The target is a bacterial ribosomal protein S6–L-glutamate ligase: MYQLQKAKEIGFNIPNTIVTNNHKQLSEFVSDNANEVIIKPIRQGRIQLSDGVKTIFTNQVGKEVLENLIEYDLTPCIVQNLIQKEYELRITVVGDKVFSAKINSQENENTQTDWRKEKNPFFECYIPQEIENKCIKLLTELNISFGAIDLIKDKNGEYIFLEINPNGQWAWIEMETGLKISEAIINFLTTTE

The starting design is a 63-residue minibinder: DEEREFRALQRFLVRARRQLYDRLGADGADEIERRLRRFLRQAARMSGSSIDIEEVLDTLMNQ

Folding the sequences together gives this model.
């Protein structure tokens, strides 16, 4: 939640988000978000369903699953609206250098397949200067010099911030796109103590 | 594809060490290599990556 709050303060669009263990709040949120949401457990969580208790992972959750929901585990979960995406982006930031790659999933009926299992999903892409500047500012506000930002470009052309992490598979991205991320890392380490 | 990232990191380390030695000489390259190794360890630890970062870093020890 801290990352999302900082991104929102900087001016990123973020998903509609709540943290809840309350079935009524969850049902209202789902209804407010076209009956489709993603649930992300903060820790190992459980959901009581009509057919038993299940451990929660990050899942797209539709109305059918919610209608079978009997009670929440006492552990809170992060709940977000499902974004109708055109494509996902991985933005690698090294100091003030920005490297943008879009992530293509396979077409057809396998769009929910983990893109990490596909061949080479990364392609260099353009993002608006405004979005690039926000990425740099976010790292500055978080007091970090390196990070990988996950964005979605939604079907309306809006860029939605999802998360920032310290790894992001930058070496694989560089290998497939030719983006010179490693050079930026070496230069940064050479000039910093 | 964790195996691809693992191999890409190994290739990067080999290339980086060679280029640093060519550009900075032994003393300069050793310092930057130490910073690079620390950077990679910290990133793996903080991300919870399943990549065995110590095996990647050992690539240069087997040269």
């Amino acid at each position: 939640m801290y990352q999302l709050q900082k991104a929102k303060e900087i001016g990123f669009n973020i998903p509609n988000t709540i943290v809840t263990n309350n079935h009524k709040q969850l049902s209202e949120f789902v209804s407010d978000n076209a009956n489709e949401v993603i649930i992300k457990p903060i820790r190992q969580g459980r959901i009581q369903l009509s057919d038993g208790v299940k451990t929660i992972f990050t899942n797209q959750v539709g109305k059918e699953v919610l209608e079978n929901l009997i009670e929440y585990d006492l552990t809170p979960c992060i709940v977000q609206n499902l974004i109708q995406k055109e494509y996902e982006l991985r933005i690698t930031v090294v100091g003030d250098k920005v490297f943008s790659a879009k992530i293509n999933s396979q077409e057809n009926e396998n769009t929910q397949t983990d893109w990490r299992k596909e061949k080479n999903p990364f392609f260099e892409c353009y993002i608006p200067q405004e979005i690039e500047n926000k990425c740099i500012k976010l790292l500055t506000e978080l007091n970090i010099s390196f990070g990988a930002i996950d964005l979605i470009k939604d079907k309306n052309g809006e860029y939605i911030f999802l998360e920032i992490n310290p790894n992001g598979q930058w070496a694989w991205i560089e290998m497939e796109t030719g983006l010179k991320i490693s050079e930026a890392i070496i230069n940064f380490l050479t000039t910093t103590e | 594809d964790e195996e691809r990232e693992f191999r890409a990191l190994q290739r990067f380390l080999v290339r980086a060490r060679r280029q640093l030695y060519d550009r900075l000489g032994a003393d300069g390259a050793d310092e930057i290599e130490r910073r690079l190794r620390r950077f990679l360890r910290q990133a793996a630890r903080m991300s919870g990556s399943s990549i065995d970062i110590e095996e990647v870093l050992d690539t240069l020890m087997n040269q």

The site combines a hydrophobic patch of the target (F146, I185, I186, L189) with its P166–W172 stretch, and the binder meets it with helices 1 and 2. All structures and binding effects described here are computed, not measured.

In trial 1, for D1->E/M46->W, predicted binding is lower. Binder D1 originally lies against target W172, and M46, in helix 2, against target P166. The variant cannot be placed reliably. A rigid indole may fit beside the proline less well than flexible methionine, but the effects of the two mutations cannot be separated.

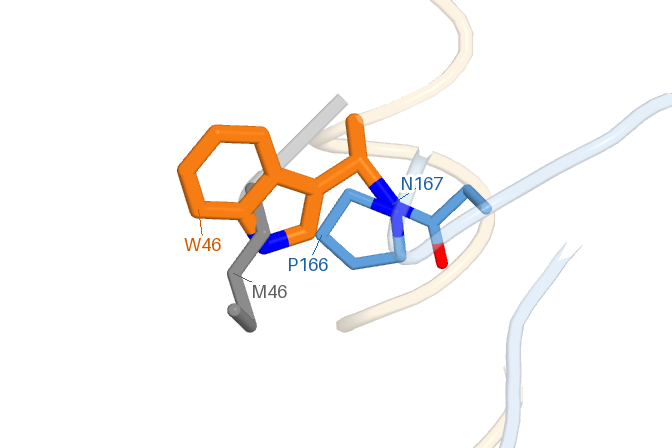
M46->W near target P166 and N167, with the old side chain gray, the new one orange and target residues blue. Each close-up shows one of several predicted models, with close polar atoms joined by dashes; the discussion ignores those that don't recur across predictions.

Trial 2 tests F12->V/L13->M in helix 1, a probable improvement in the model. V12 keeps the phenylalanine's contacts with target W170, S182 and I186 and adds I185, while M13 grazes target L189, which leucine did not steadily reach. The binder shifts, its E5 and A8 engaging target W170 as D1 and R4 leave W172. The smaller valine may let the helix seat better, although this trial does not isolate it. Both mutations are carried forward.

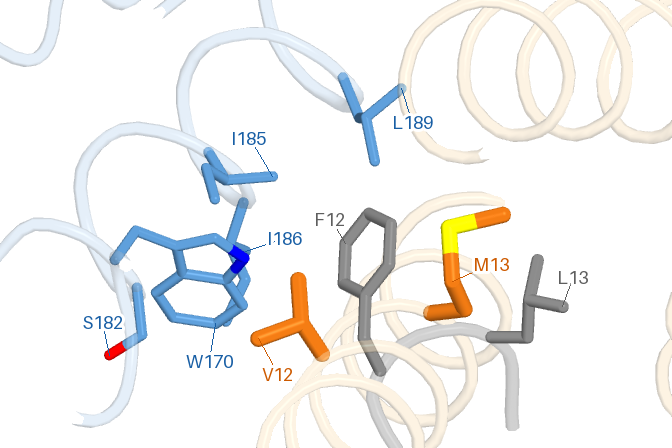
F12->V/L13->M near target W170, S182, I185, I186 and L189, with the old binder laid onto the new pose.

With D1->M, in trial 3, the binder is expected to bind much as before. The N-terminal aspartate now has no steady partner, whereas methionine reaches target R116 and W172. The pose shifts, however, and binder E5 loses its hydrogen bonds to the backbone of target W170 and A171. Gains and losses may cancel, and D1 stays.

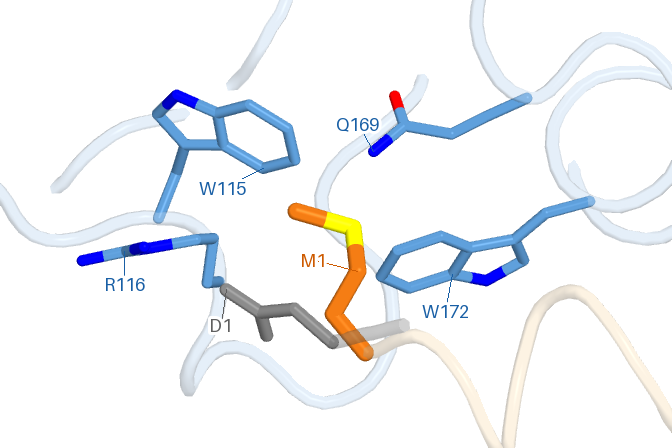
D1->M near target W115, R116, Q169 and W172, with the old binder laid onto the new pose.

The E5->K/Q42->R variant of trial 4 looks, by prediction, like a far worse binder than the best design so far. Binder E5 hydrogen-bonds to the backbone of target W170, A171 and W172, and Q42, in helix 2, to that of S145 and F146. No dependable pose emerges for the variant. Lysine cannot accept hydrogen bonds from backbone amides as glutamate can, though the longer arginine could also be responsible.

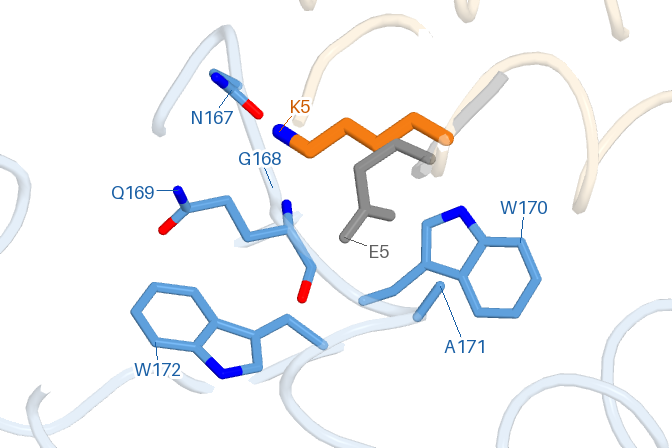
E5->K, laid onto the earlier pose, beside target N167–W172.

In trial 5, for R35->V/S47->G, computed binding is weaker. Binder R35 hydrogen-bonds to the backbone of target L189 and T192, and valine offers only a contact with T190. The backbone hydrogen bond between binder S47 and target P166 gives way to glancing contacts with N167 and Q169. The loss of these helix 2 anchors may explain why the pose shifts and binder V12 leaves target I185 and I186.

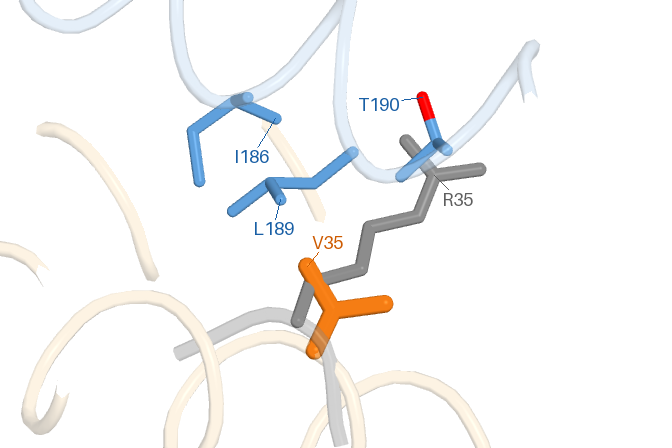
R35->V near target I186, L189 and T190, with the old binder laid onto the new pose.

Trial 6 makes Q19->R/F39->R, and the model indicates a large impairment. Binder Q19 rests on target T190, and F39, in helix 2, against F146, I185 and L189. The variant's placement is uncertain. Putting a charge into that hydrophobic patch is a plausible cause, but neither mutation is tested alone.

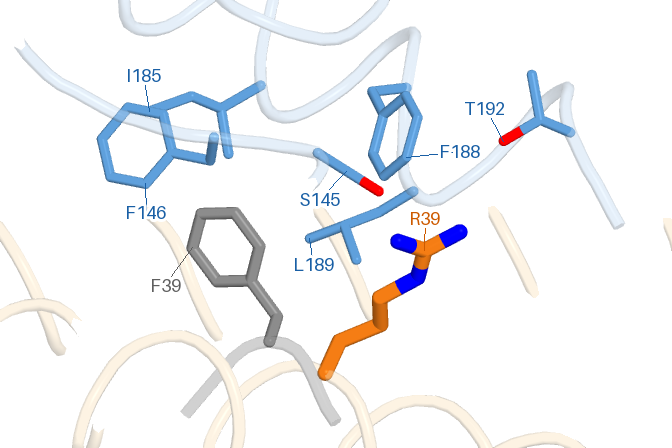
F39->R, laid onto the earlier pose, near target S145, F146, I185, F188, L189 and T192.

With L9->V/V12->Q, in trial 7, the binder is predicted to bind far less avidly. Binder L9 only brushes target W170, while V12 sits among W170, S182, I185 and I186. The variant finds no reliable pose. Glutamine brings a longer, polar side chain into mostly nonpolar surroundings, and shortening L9 may add to the cost.

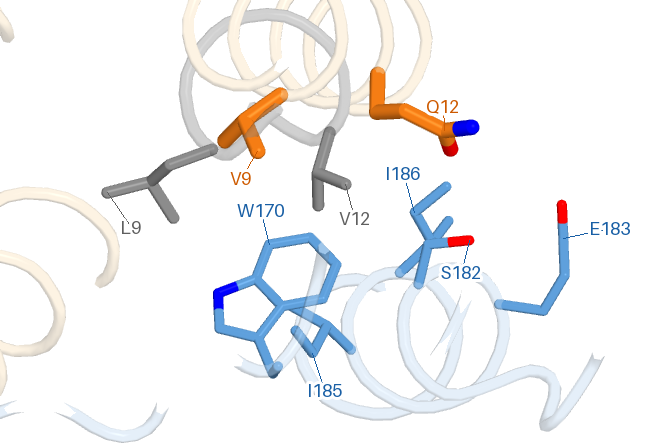
V12->Q/L9->V, laid onto the earlier pose, near target W170, S182, E183, I185 and I186.

The L20->A variant of trial 8 looks much worse in the model than the best design so far. Leucine, in helix 1, touches target T190, and alanine has no steady partner. The binder moves, and its V12 loses target S182 and I185. This suggests that the leucine's bulk helps hold the whole helix in position.

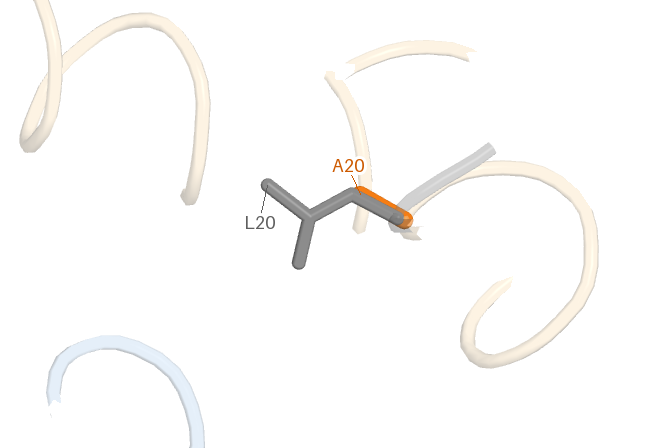
L20->A, with the old binder laid onto the new pose and no target residue close enough to draw.

In trial 9, for V12->M, predicted binding is far lower. Valine's contacts with target W170, S182, I185 and I186 give way to an unresolved pose. Methionine is also nonpolar, so hydrophobicity alone seems insufficient, and the space appears to suit a short, branched side chain.

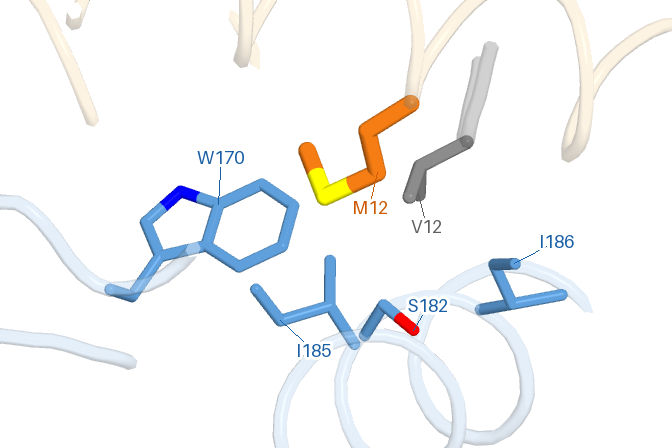
V12->M near target W170, S182, I185 and I186.

Trial 10 tests E5->W, a probable severe impairment according to the model. Tryptophan cannot reproduce the glutamate's hydrogen bonds to the backbone of target W170–W172, and the binder is no longer placed with confidence. Like lysine, it lacks a carboxylate, which points to that group as an anchor for helix 1.

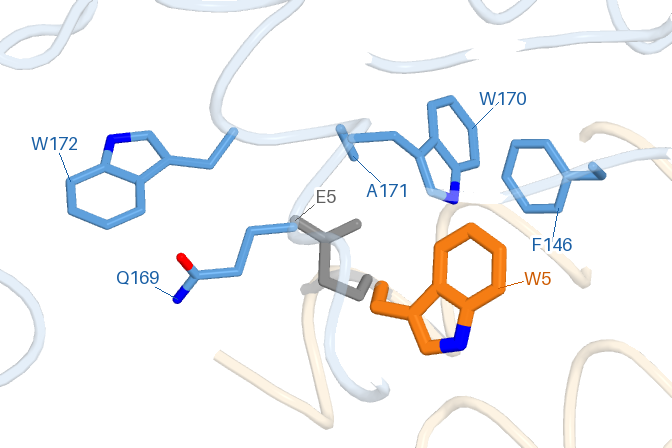
E5->W, laid onto the earlier pose, near target F146 and Q169–W172.

With V12->W, in trial 11, the binder is expected to bind much less tightly. No trustworthy pose remains. The indole is probably too large for the space that valine occupies between target W170 and I186.

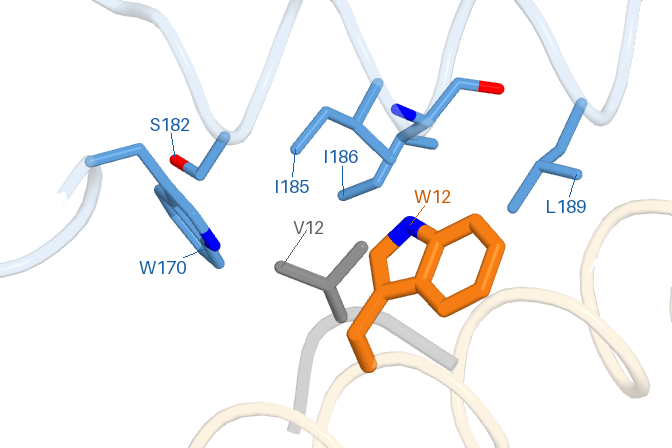
V12->W, laid onto the earlier pose, near target W170, S182, I185, I186 and L189.

The R15->A/R23->W variant of trial 12 is predicted to be far worse than the best design so far. Binder A15 still touches target I186 but lacks the arginine's salt bridge to E183. W23 lies against target T192 in place of a hydrogen bond to the T190 backbone. The new packing apparently does not repay these polar losses in helix 1, and their separate costs are unknown.

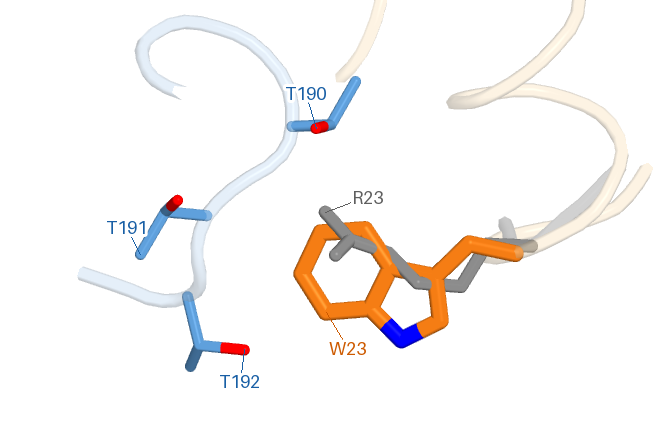
R23->W near target T190, T191 and T192.

In trial 13, for E2->D/A43->M, computed binding is higher. Neither original residue has a steady target contact. D2 just reaches target N167, while M43 extends from helix 2 onto F146 and P166. Nearby, binder Q42 gains a hydrogen bond to target S145, and R45 one to the N143 backbone. Covering more nonpolar surface is a plausible explanation, though methionine is not tested alone. Both mutations are kept.

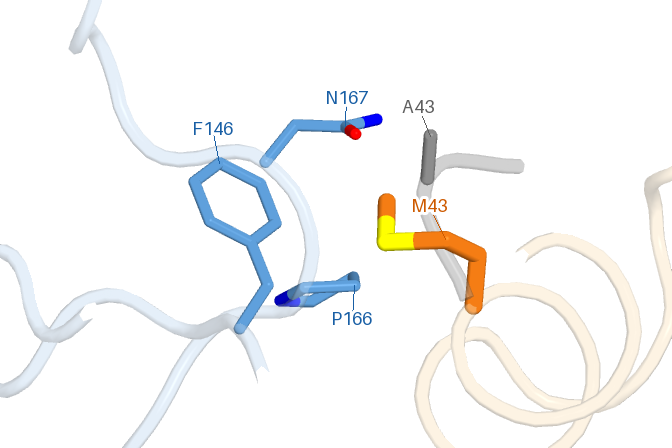
A43->M near target F146, P166 and N167.

Trial 14 makes T59->E in helix 3, a probable gain in modelled binding. Neither residue steadily touches the target, and binder R35 merely moves a backbone hydrogen bond from target T191 to T192. The contacts do not explain the gain. The mutation is carried forward.

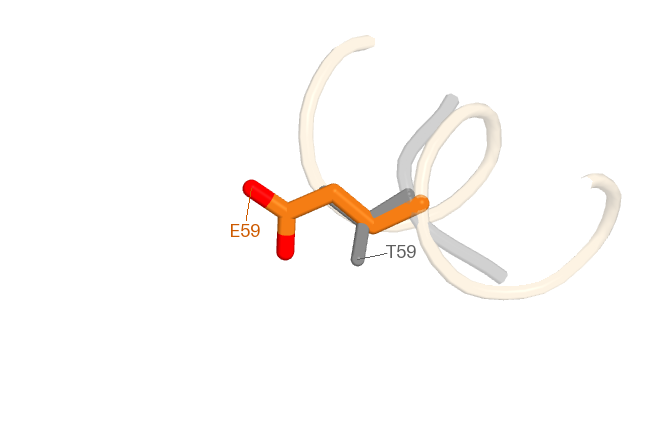
T59->E, with no target residue close enough to draw.

With Q10->R/I32->V, in trial 15, the binder is predicted to bind less avidly. Position 10, in helix 1, has no steady target contact either way, and V32, in helix 2, gains only a slight one with target L189. Binder L9, however, loses target F146, W170 and I185, so the cost may arise indirectly through the seating of helix 1.

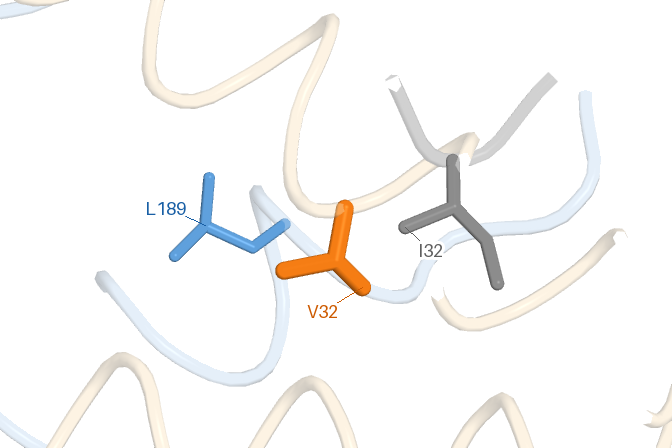
I32->V near target L189.

The V12->F variant of trial 16 looks, in the model, far worse than the best design so far. The restored phenylalanine touches target W170, S182 and I186 but not I185. As the pose shifts, binder E5 and A8 lose their hold on target W170, and L9 leaves F146. This single reversion supports valine as a contributor to the gain in trial 2.

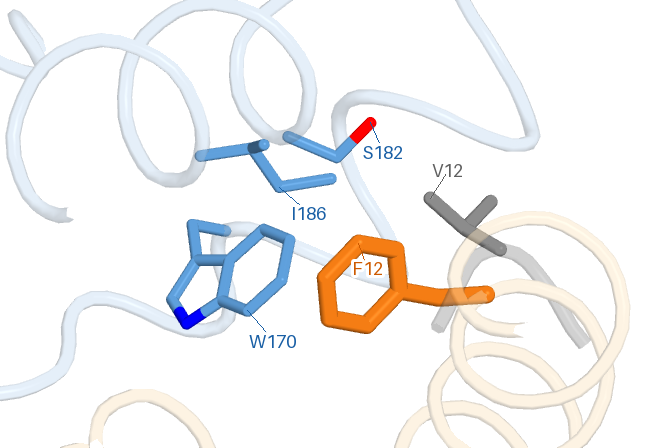
V12->F near target W170, S182 and I186, with the old binder laid onto the new pose.

The best design overall carries E2->D/F12->V/L13->M/A43->M/T59->E. It has a confidently modelled interface and is predicted to bind far better than the start.

Its sequence is: DDEREFRALQRVMVRARRQLYDRLGADGADEIERRLRRFLRQMARMSGSSIDIEEVLDELMNQ

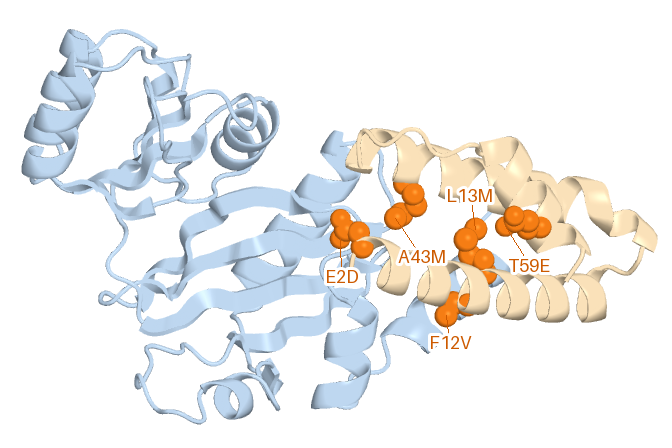
The final complex, with the target pale blue, the binder pale orange and side chains that differ from the start as orange spheres.

Against this target, the predictions favor a small, branched, nonpolar residue at binder position 12, where valine fits among target W170, I185 and I186. They also favor glutamate at 5, to hydrogen-bond with the target's W170–W172 backbone, and leucine's bulk at 20, against T190. Single mutations support each of these choices.

Evidence from paired mutations is less direct. It favors nonpolar binder residues L9, F39, M43 and M46 over the target surface around F146, P166 and L189. At the edges it favors keeping binder R15, along with R23, R35 and Q42, which hydrogen-bond to the target backbone. Glutamate at 59 helps in the model for reasons that remain unclear.

The predictions argue against larger or polar side chains at 12, replacing the carboxylate at 5, trimming L20 and, more tentatively, placing a charge at 39 or trading edge hydrogen bonds for nonpolar contacts.